An arginine on a target helix meets two aspartates, a tyrosine backbone and a framework leucine of the starting nanobody. The target is a DtxR-family iron (metal) dependent repressor from Butyrivibrio. Nothing here is measured: every structure and outcome comes from a structure prediction model.

Target: MALQESGEMYLETIYVLSQTHTNVRAIDIGEELGYSRPSVSRAMHLLKDEGLIKIDEYGFVKLSEAGAVLAKRIYERHTVLTDVLMDLGVDEKTASEDACRIEHYISDTTFDAIKAHRAKYGNK

Starting nanobody: QLQLVESGGGLVQAGGSMRLSCAASGSISGYIYGWHRQAPGKQRELVAAIDGDDTDYDDSVKGRFTISRDNTKNTVYLQMNSLKVEDTAVYYCARGDFERLGRDYWGQGTQVTVSS

This is the structural model for those sequences.
């Protein structure tokens, strides 16, 4: 699995779940994403092998330091893009769903420009 | 103690087909099974997994490989079609479990060589 769109979805999901769960399990991730058990299992081992997550003896999943940096960046993309879409008049639910669709596909250059534009002209 | 024995490997020309078998010494029900491969100088990679009726595949093999199981024979299969030279590797069968994300048992491997 390339660490692009799908790997980023897993990292973001682990980050979000970690905010409300003491321990994050493969079943929690699968329920959140609606993915099959073998798909989730494969993704977890790929991310572990890439050094982005750690899995303990009980199967609890945690972000590594490198994984946390990536997850936080992806999550920031989600929140900034949602806010930009809401500033344009899109309702929160639609804005969040559409932000999810675009956050994994735009370049860092484009995202940084969007963020800077919002900081300069937002709230107007 | 569970034992996994792979068979069915060998030499095949590119574009050909091959079926690998993984015979387990006990019941395969309730576990995730996967086929992994390791080419010379590369890390071992999971190419296909099965848990019950659900399957998952690495993008490099989607549409060409099919994982399946026969619980009455305690055997997991990998049907490999449209083989490419880059599919050359030692193929390993492994058992894991979903709850702990464990990989408890590994076979000894079977060599697959795809010639151009």
């Amino acid at each position: 699995m390339a660490l692009q769109e799908s790997g980023e979805m897993y990292l973001e999901t682990i980050y979000v779940l970690s905010q409300t769960h003491t321990n994050v399990r493969a079943i929690d991730i699968g329920e959140e994403l609606g993915y099959s058990r073998p798909s989730v299992s494969r993704a977890m081992h790929l991310l572990k092998d890439e050094g982005l997550i750690k899995i303990d003896e009980y199967g609890f999943v945690k972000l590594s330091e490198a994984g946390a940096v990536l997850a936080k960046r992806i999550y920031e993309r989600h929140t900034v893009l949602t806010d930009v879409l809401m500033d344009l008049g899109v309702d929160e639910k639609t804005a969040s769903e559409d932000a999810c669709r675009i956050e994994h596909y735009i370049s860092d250059t484009t995202f940084d420009a969007i963020k800077a534009h919002r900081a300069k002209y937002g709230n107007k | 103690q569970l034992q996994l024995v792979e068979s069915g490997g060998g030499l095949v020309q590119a574009g050909g087909s091959m079926r690998l078998s993984c015979a387990a010494s006990g019941s395969i029900s309730g576990y995730i099974y996967g086929w992994h491969r390791q080419a010379p100088g590369k890390q071992r990679e999971l190419v296909a997994a099965i848990d019950g009726d659900d399957t998952d595949y690495d993008d490099s093999v989607k549409g060409r490989f099919t994982i399946s199981r026969d619980n009455t024979k305690n055997t997991v299969y990998l049907q490999m079609n449209s083989l490419k030279v880059e599919d050359t590797a030692v193929y390993y069968c492994a058992r894991g479990d979903f709850e702990r994300l464990g990989r408890d048992y590994w076979g000894q491997g079977t060599q697959v060589t795809v010639s151009s």

Numbering is sequential along each chain, with no antibody scheme. That arginine is the target's R42. The binder's CDR2 loop faces the stretch from S36 to R42, while CDR3 covers a largely nonpolar patch nearby. Every swap is in the binder, and each mutant is compared with its parent, the best design so far.

D to E at position 56 is disfavored by the calculation. The aspartate rests against the target's P38, hydrogen-bonds to S39 and forms a salt bridge with R42. Glutamate cannot be placed reliably, but since it keeps the charge, its extra length is the likely problem.

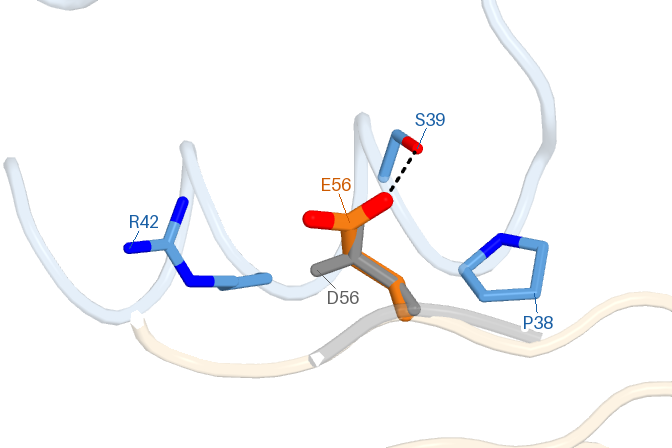
D to E at position 56 near target P38, S39 and R42, with the old side chain gray, the new one orange and target residues blue. Each close-up shows one of several predicted models, with close polar atoms joined by dashes; the text goes by what most predictions agree on, which may be fewer bonds.

L to Q at position 101 is predicted to diminish binding. Leucine nestles among the target's A26, S41, M44 and I55, with a backbone hydrogen bond to H45. Glutamine's contacts are uncertain, though a polar amide probably suits this greasy patch poorly.

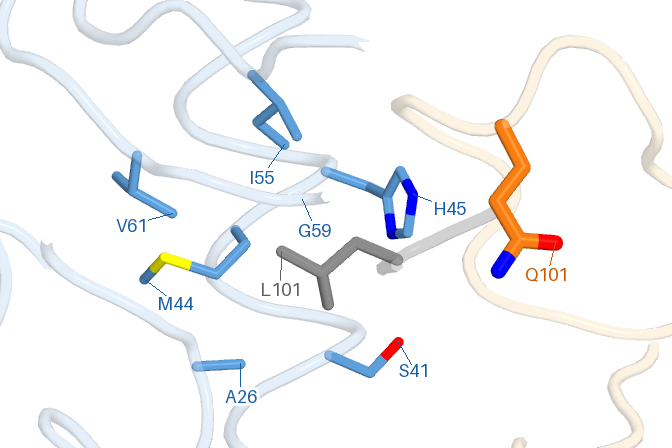
L to Q at position 101, overlaid on the parent's pose, near target A26, M44 and I55.

Y to W at position 57 with E to N at position 99 is inferior by the score. The parent's Y57 makes a backbone hydrogen bond to the target's R42, while E99 grazes target Y58 and G59. The mutant has no dependable pose, and these contacts do not explain the loss.

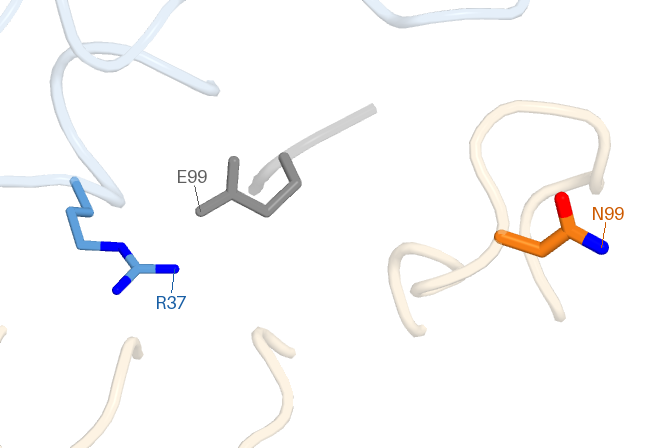
E to N at position 99, overlaid on the parent's pose, near target R37.

F to Q at position 98 is predicted to impair binding. The phenyl ring lies against the target's A26, I27, R37 and V40. Where glutamine would sit is unclear, but it presumably cannot replace that broad nonpolar face.

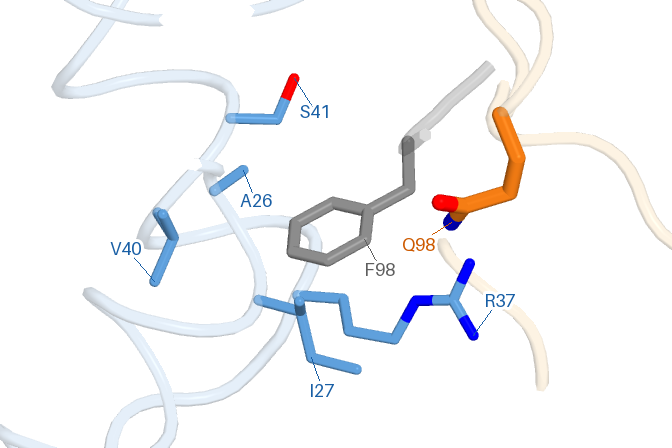
F to Q at position 98, overlaid on the parent's pose, near target A26, I27, R37 and V40.

D to Q at position 56 is disfavored by the calculation. Glutamine, whose placement is unresolved, lacks the charge for a salt bridge to the target's R42. Together with the glutamate mutant, this suggests that a short acid fits best.

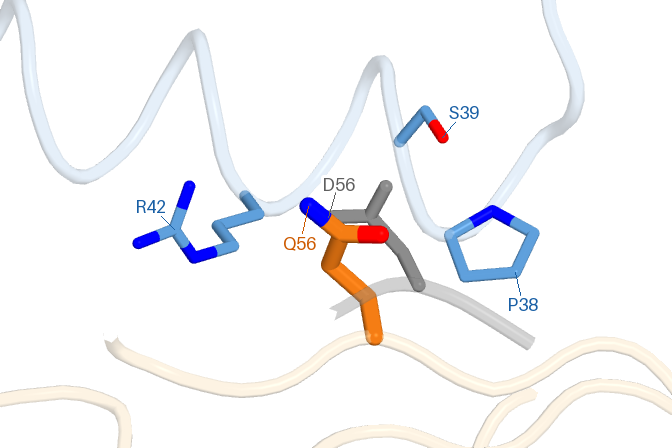
D to Q at position 56 near target P38, S39 and R42.

D to I at position 54 with F to R at position 98 is predicted to diminish binding. The binder's D54 normally leans on target S36 and P38. No clear arrangement emerges, but the new arginine could repel the target's R37 where the ring used to pack. Either swap may be responsible.

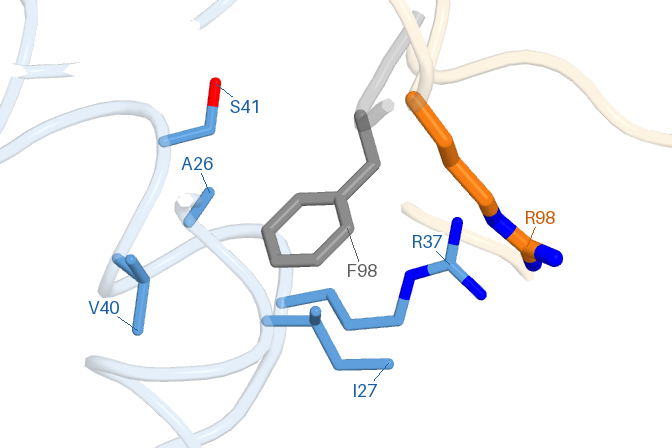
F to R at position 98, overlaid on the parent's pose, near target I27, R37 and V40.

D to F at position 54 with L to F at position 101 is inferior by the score. Neither ring is placed with certainty. One may crowd the target's S36 and P38, or the other may fit less neatly than leucine beside its M44 and I55.

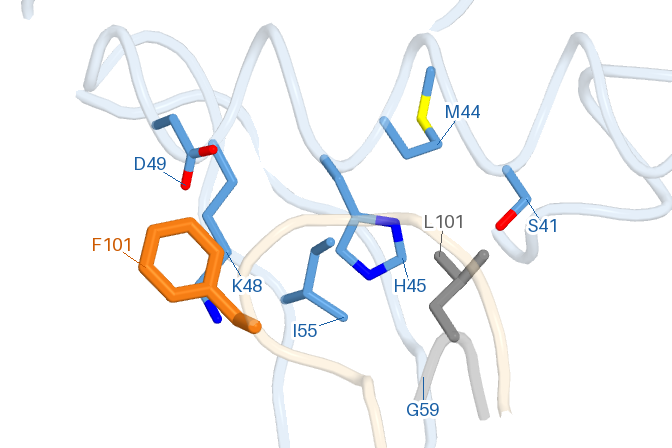
L to F at position 101, overlaid on the parent's pose, near target M44, H45 and I55.

D to T at position 56 with R to G at position 103 is predicted to impair binding. The parent's R103 only brushes the target's H45, whereas D56 pairs with target R42. The lost salt bridge is a plausible cause, though the new contacts are unknown and glycine could also loosen CDR3.

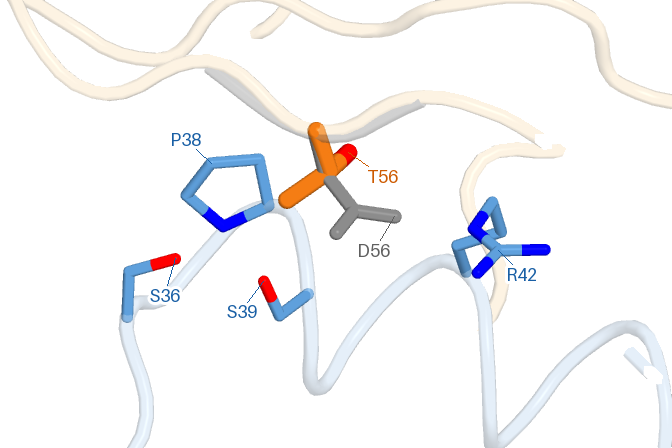
D to T at position 56, overlaid on the parent's pose, near target P38, S39 and R42.

F to R at position 98 with R to M at position 100 is disfavored by the calculation. The original R100 skims the target's I55, E57, Y58 and G59. The mutant's geometry is doubtful, but losing the well-packed ring at 98 seems the likelier cost.

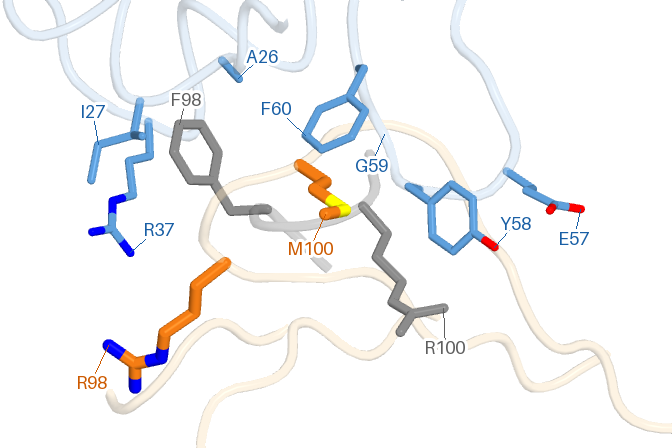
F to R at position 98 and R to M at position 100 near target I27, R37, E57 and Y58.

F to E at position 98 with L to T at position 101 is predicted to diminish binding. Both original side chains cover the nonpolar surface around the target's A26. Their replacements find no settled position, and an acid and a small alcohol probably cover it poorly.

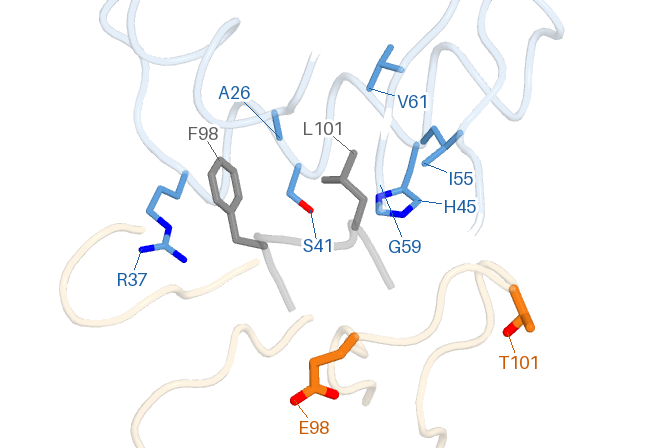
F to E at position 98 and L to T at position 101, overlaid on the parent's pose, near target A26, R37 and I55.

T to S at position 55 with L to P at position 101 is predicted to improve binding, and this mutant becomes the parent. Threonine grazes the target's S36, P38 and S39, and serine only P38. Proline still packs against target M44 and I55 but gives up A26, S41 and the hydrogen bond to H45.

Elsewhere, the binder's L46 gains a backbone hydrogen bond to target R42, and its R100 bonds to the backbone of target E57. A small repositioning may outweigh the lost contacts, but neither swap can be credited alone.

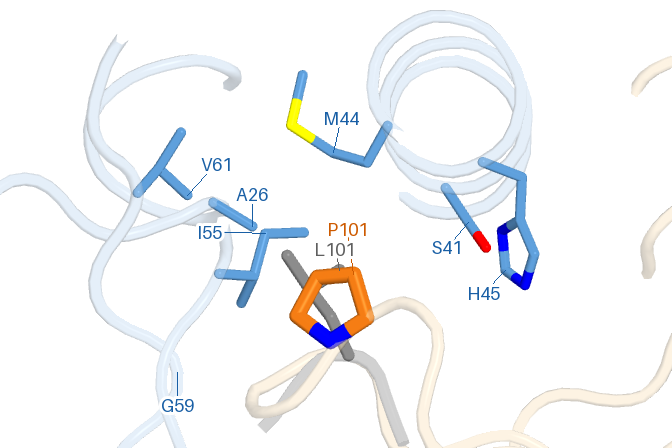
L to P at position 101 near target A26, S41, M44, H45 and I55.

D to W at position 54 with D to S at position 104 is far inferior by the score. In the parent, D54 sits against the target's S36 and P38, and D104 hydrogen-bonds to target H45. Without a trustworthy pose, tryptophan's bulk and the loss of that bond both remain possible causes.

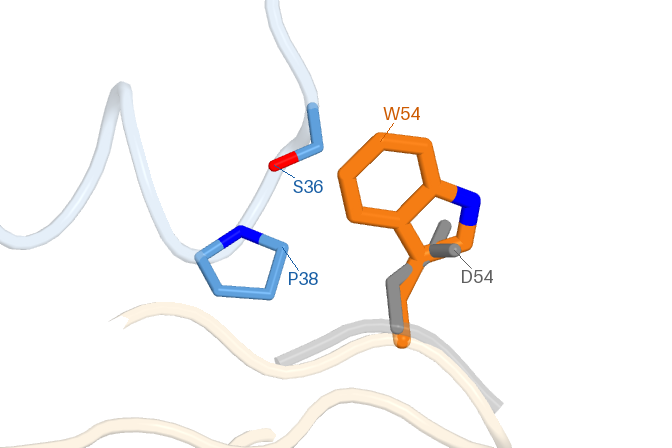
D to W at position 54, overlaid on the parent's pose, near target S36 and P38.

R to Y at position 103 is strongly disfavored by the calculation. The arginine makes only glancing contact with the target's E57, and tyrosine's position is uncertain. The contacts do not account for so large a drop.

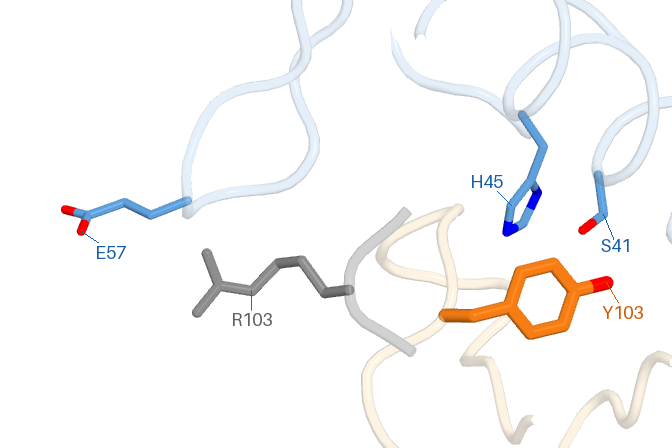
R to Y at position 103, overlaid on the parent's pose, near target S41, H45 and E57.

Y to K at position 57 with D to M at position 58 is predicted to impair binding severely. Both original residues engage the target's R42, by a backbone hydrogen bond and a salt bridge respectively. The new contacts are unresolved, but removing an acid and adding a base near an arginine is probably costly.

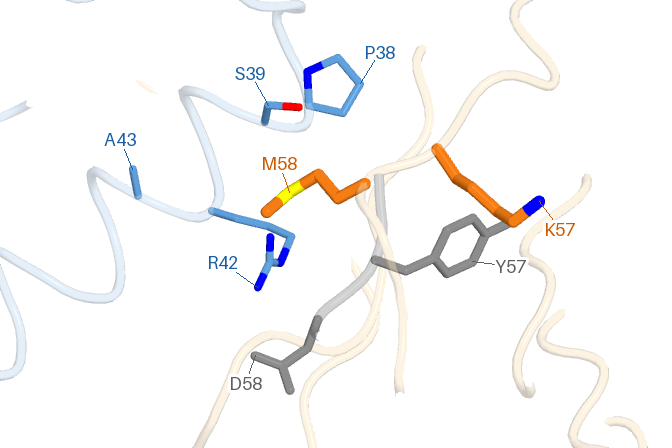
Y to K at position 57 and D to M at position 58, overlaid on the parent's pose, near target S39, R42 and A43.

P to L at position 101 with R to Y at position 103 is superior by the score, and both swaps are carried forward. Leucine recovers the target's A26, S41 and the backbone hydrogen bond to H45, while the light contact at 103 moves from target E57 to H45. The binder's F98 adds packing against target S41, although its L46 loses the bond to R42 and contact with H45, and its A49 leaves P38.

The same tyrosine is strongly disfavored alongside proline, so with Y103 present the calculation clearly prefers leucine at 101. Perhaps proline's rigid backbone keeps the loop from accommodating the ring.

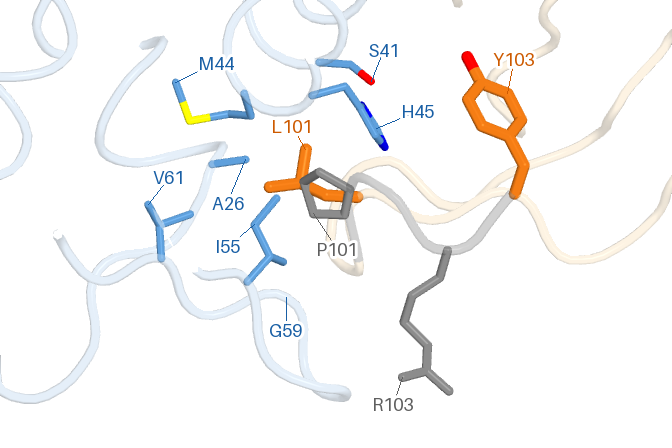
P to L at position 101 and R to Y at position 103 near target A26, S41, M44, H45 and I55.

S to Y at position 55 with L to Y at position 101 is predicted to diminish binding greatly. Serine just reaches the target's P38, while leucine fills the patch by target M44 and I55. Neither tyrosine is reliably located, and either may be too bulky.

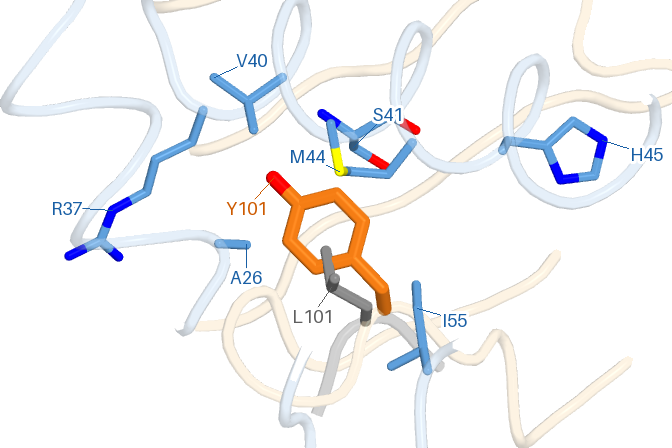
L to Y at position 101 near target A26, S41, M44 and I55.

G to T at position 102 is predicted to boost binding, and the swap is kept. Glycine has no lasting target contact, while threonine lightly meets the target's H45. The binder's Y103 now packs against that histidine, though its Y57 loses the backbone bond to target R42. Threonine restricts the backbone more than glycine, so it may help by steadying the loop.

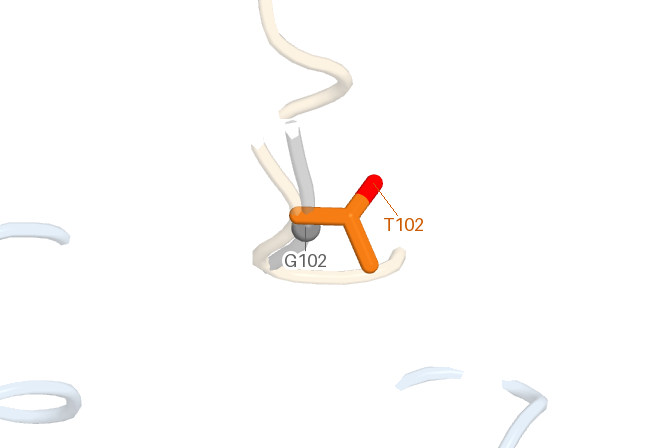
G to T at position 102, with no target residue near enough to be drawn.

This last mutant is the best overall, far superior to the start by the score. It carries T to S at position 55, G to T at position 102 and R to Y at position 103.

Final nanobody: QLQLVESGGGLVQAGGSMRLSCAASGSISGYIYGWHRQAPGKQRELVAAIDGDDSDYDDSVKGRFTISRDNTKNTVYLQMNSLKVEDTAVYYCARGDFERLTYDYWGQGTQVTVSS

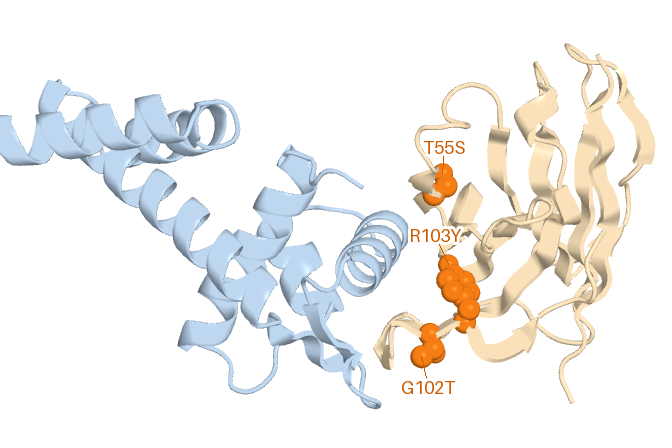
The final complex, with the target pale blue, the binder pale orange and side chains that differ from the start as orange spheres.

Against this target, the predictions favor short acids in CDR2. The binder's D51 pairs with target R37, its D54 rests on S36 and P38, and its D56 engages S39 and R42, with a longer acid or a neutral amide disfavored at 56. The binder's framework L46 also packs against R42, while its K62 leaves an untested like charge nearby.

In CDR3, they favor phenylalanine at 98 over the target's A26, I27 and V40, and leucine at 101 against its M44 and I55. With that leucine in place, threonine at 102 and tyrosine at 103 suit the edge by target H45. The predictions argue against polar or charged side chains at 98, glutamine at 101, and proline at 101 combined with Y103. Less firmly, because these swaps come only in pairs, they also discourage bulk at 54, aromatic rings at 101 and a more positive surface facing the target's R42.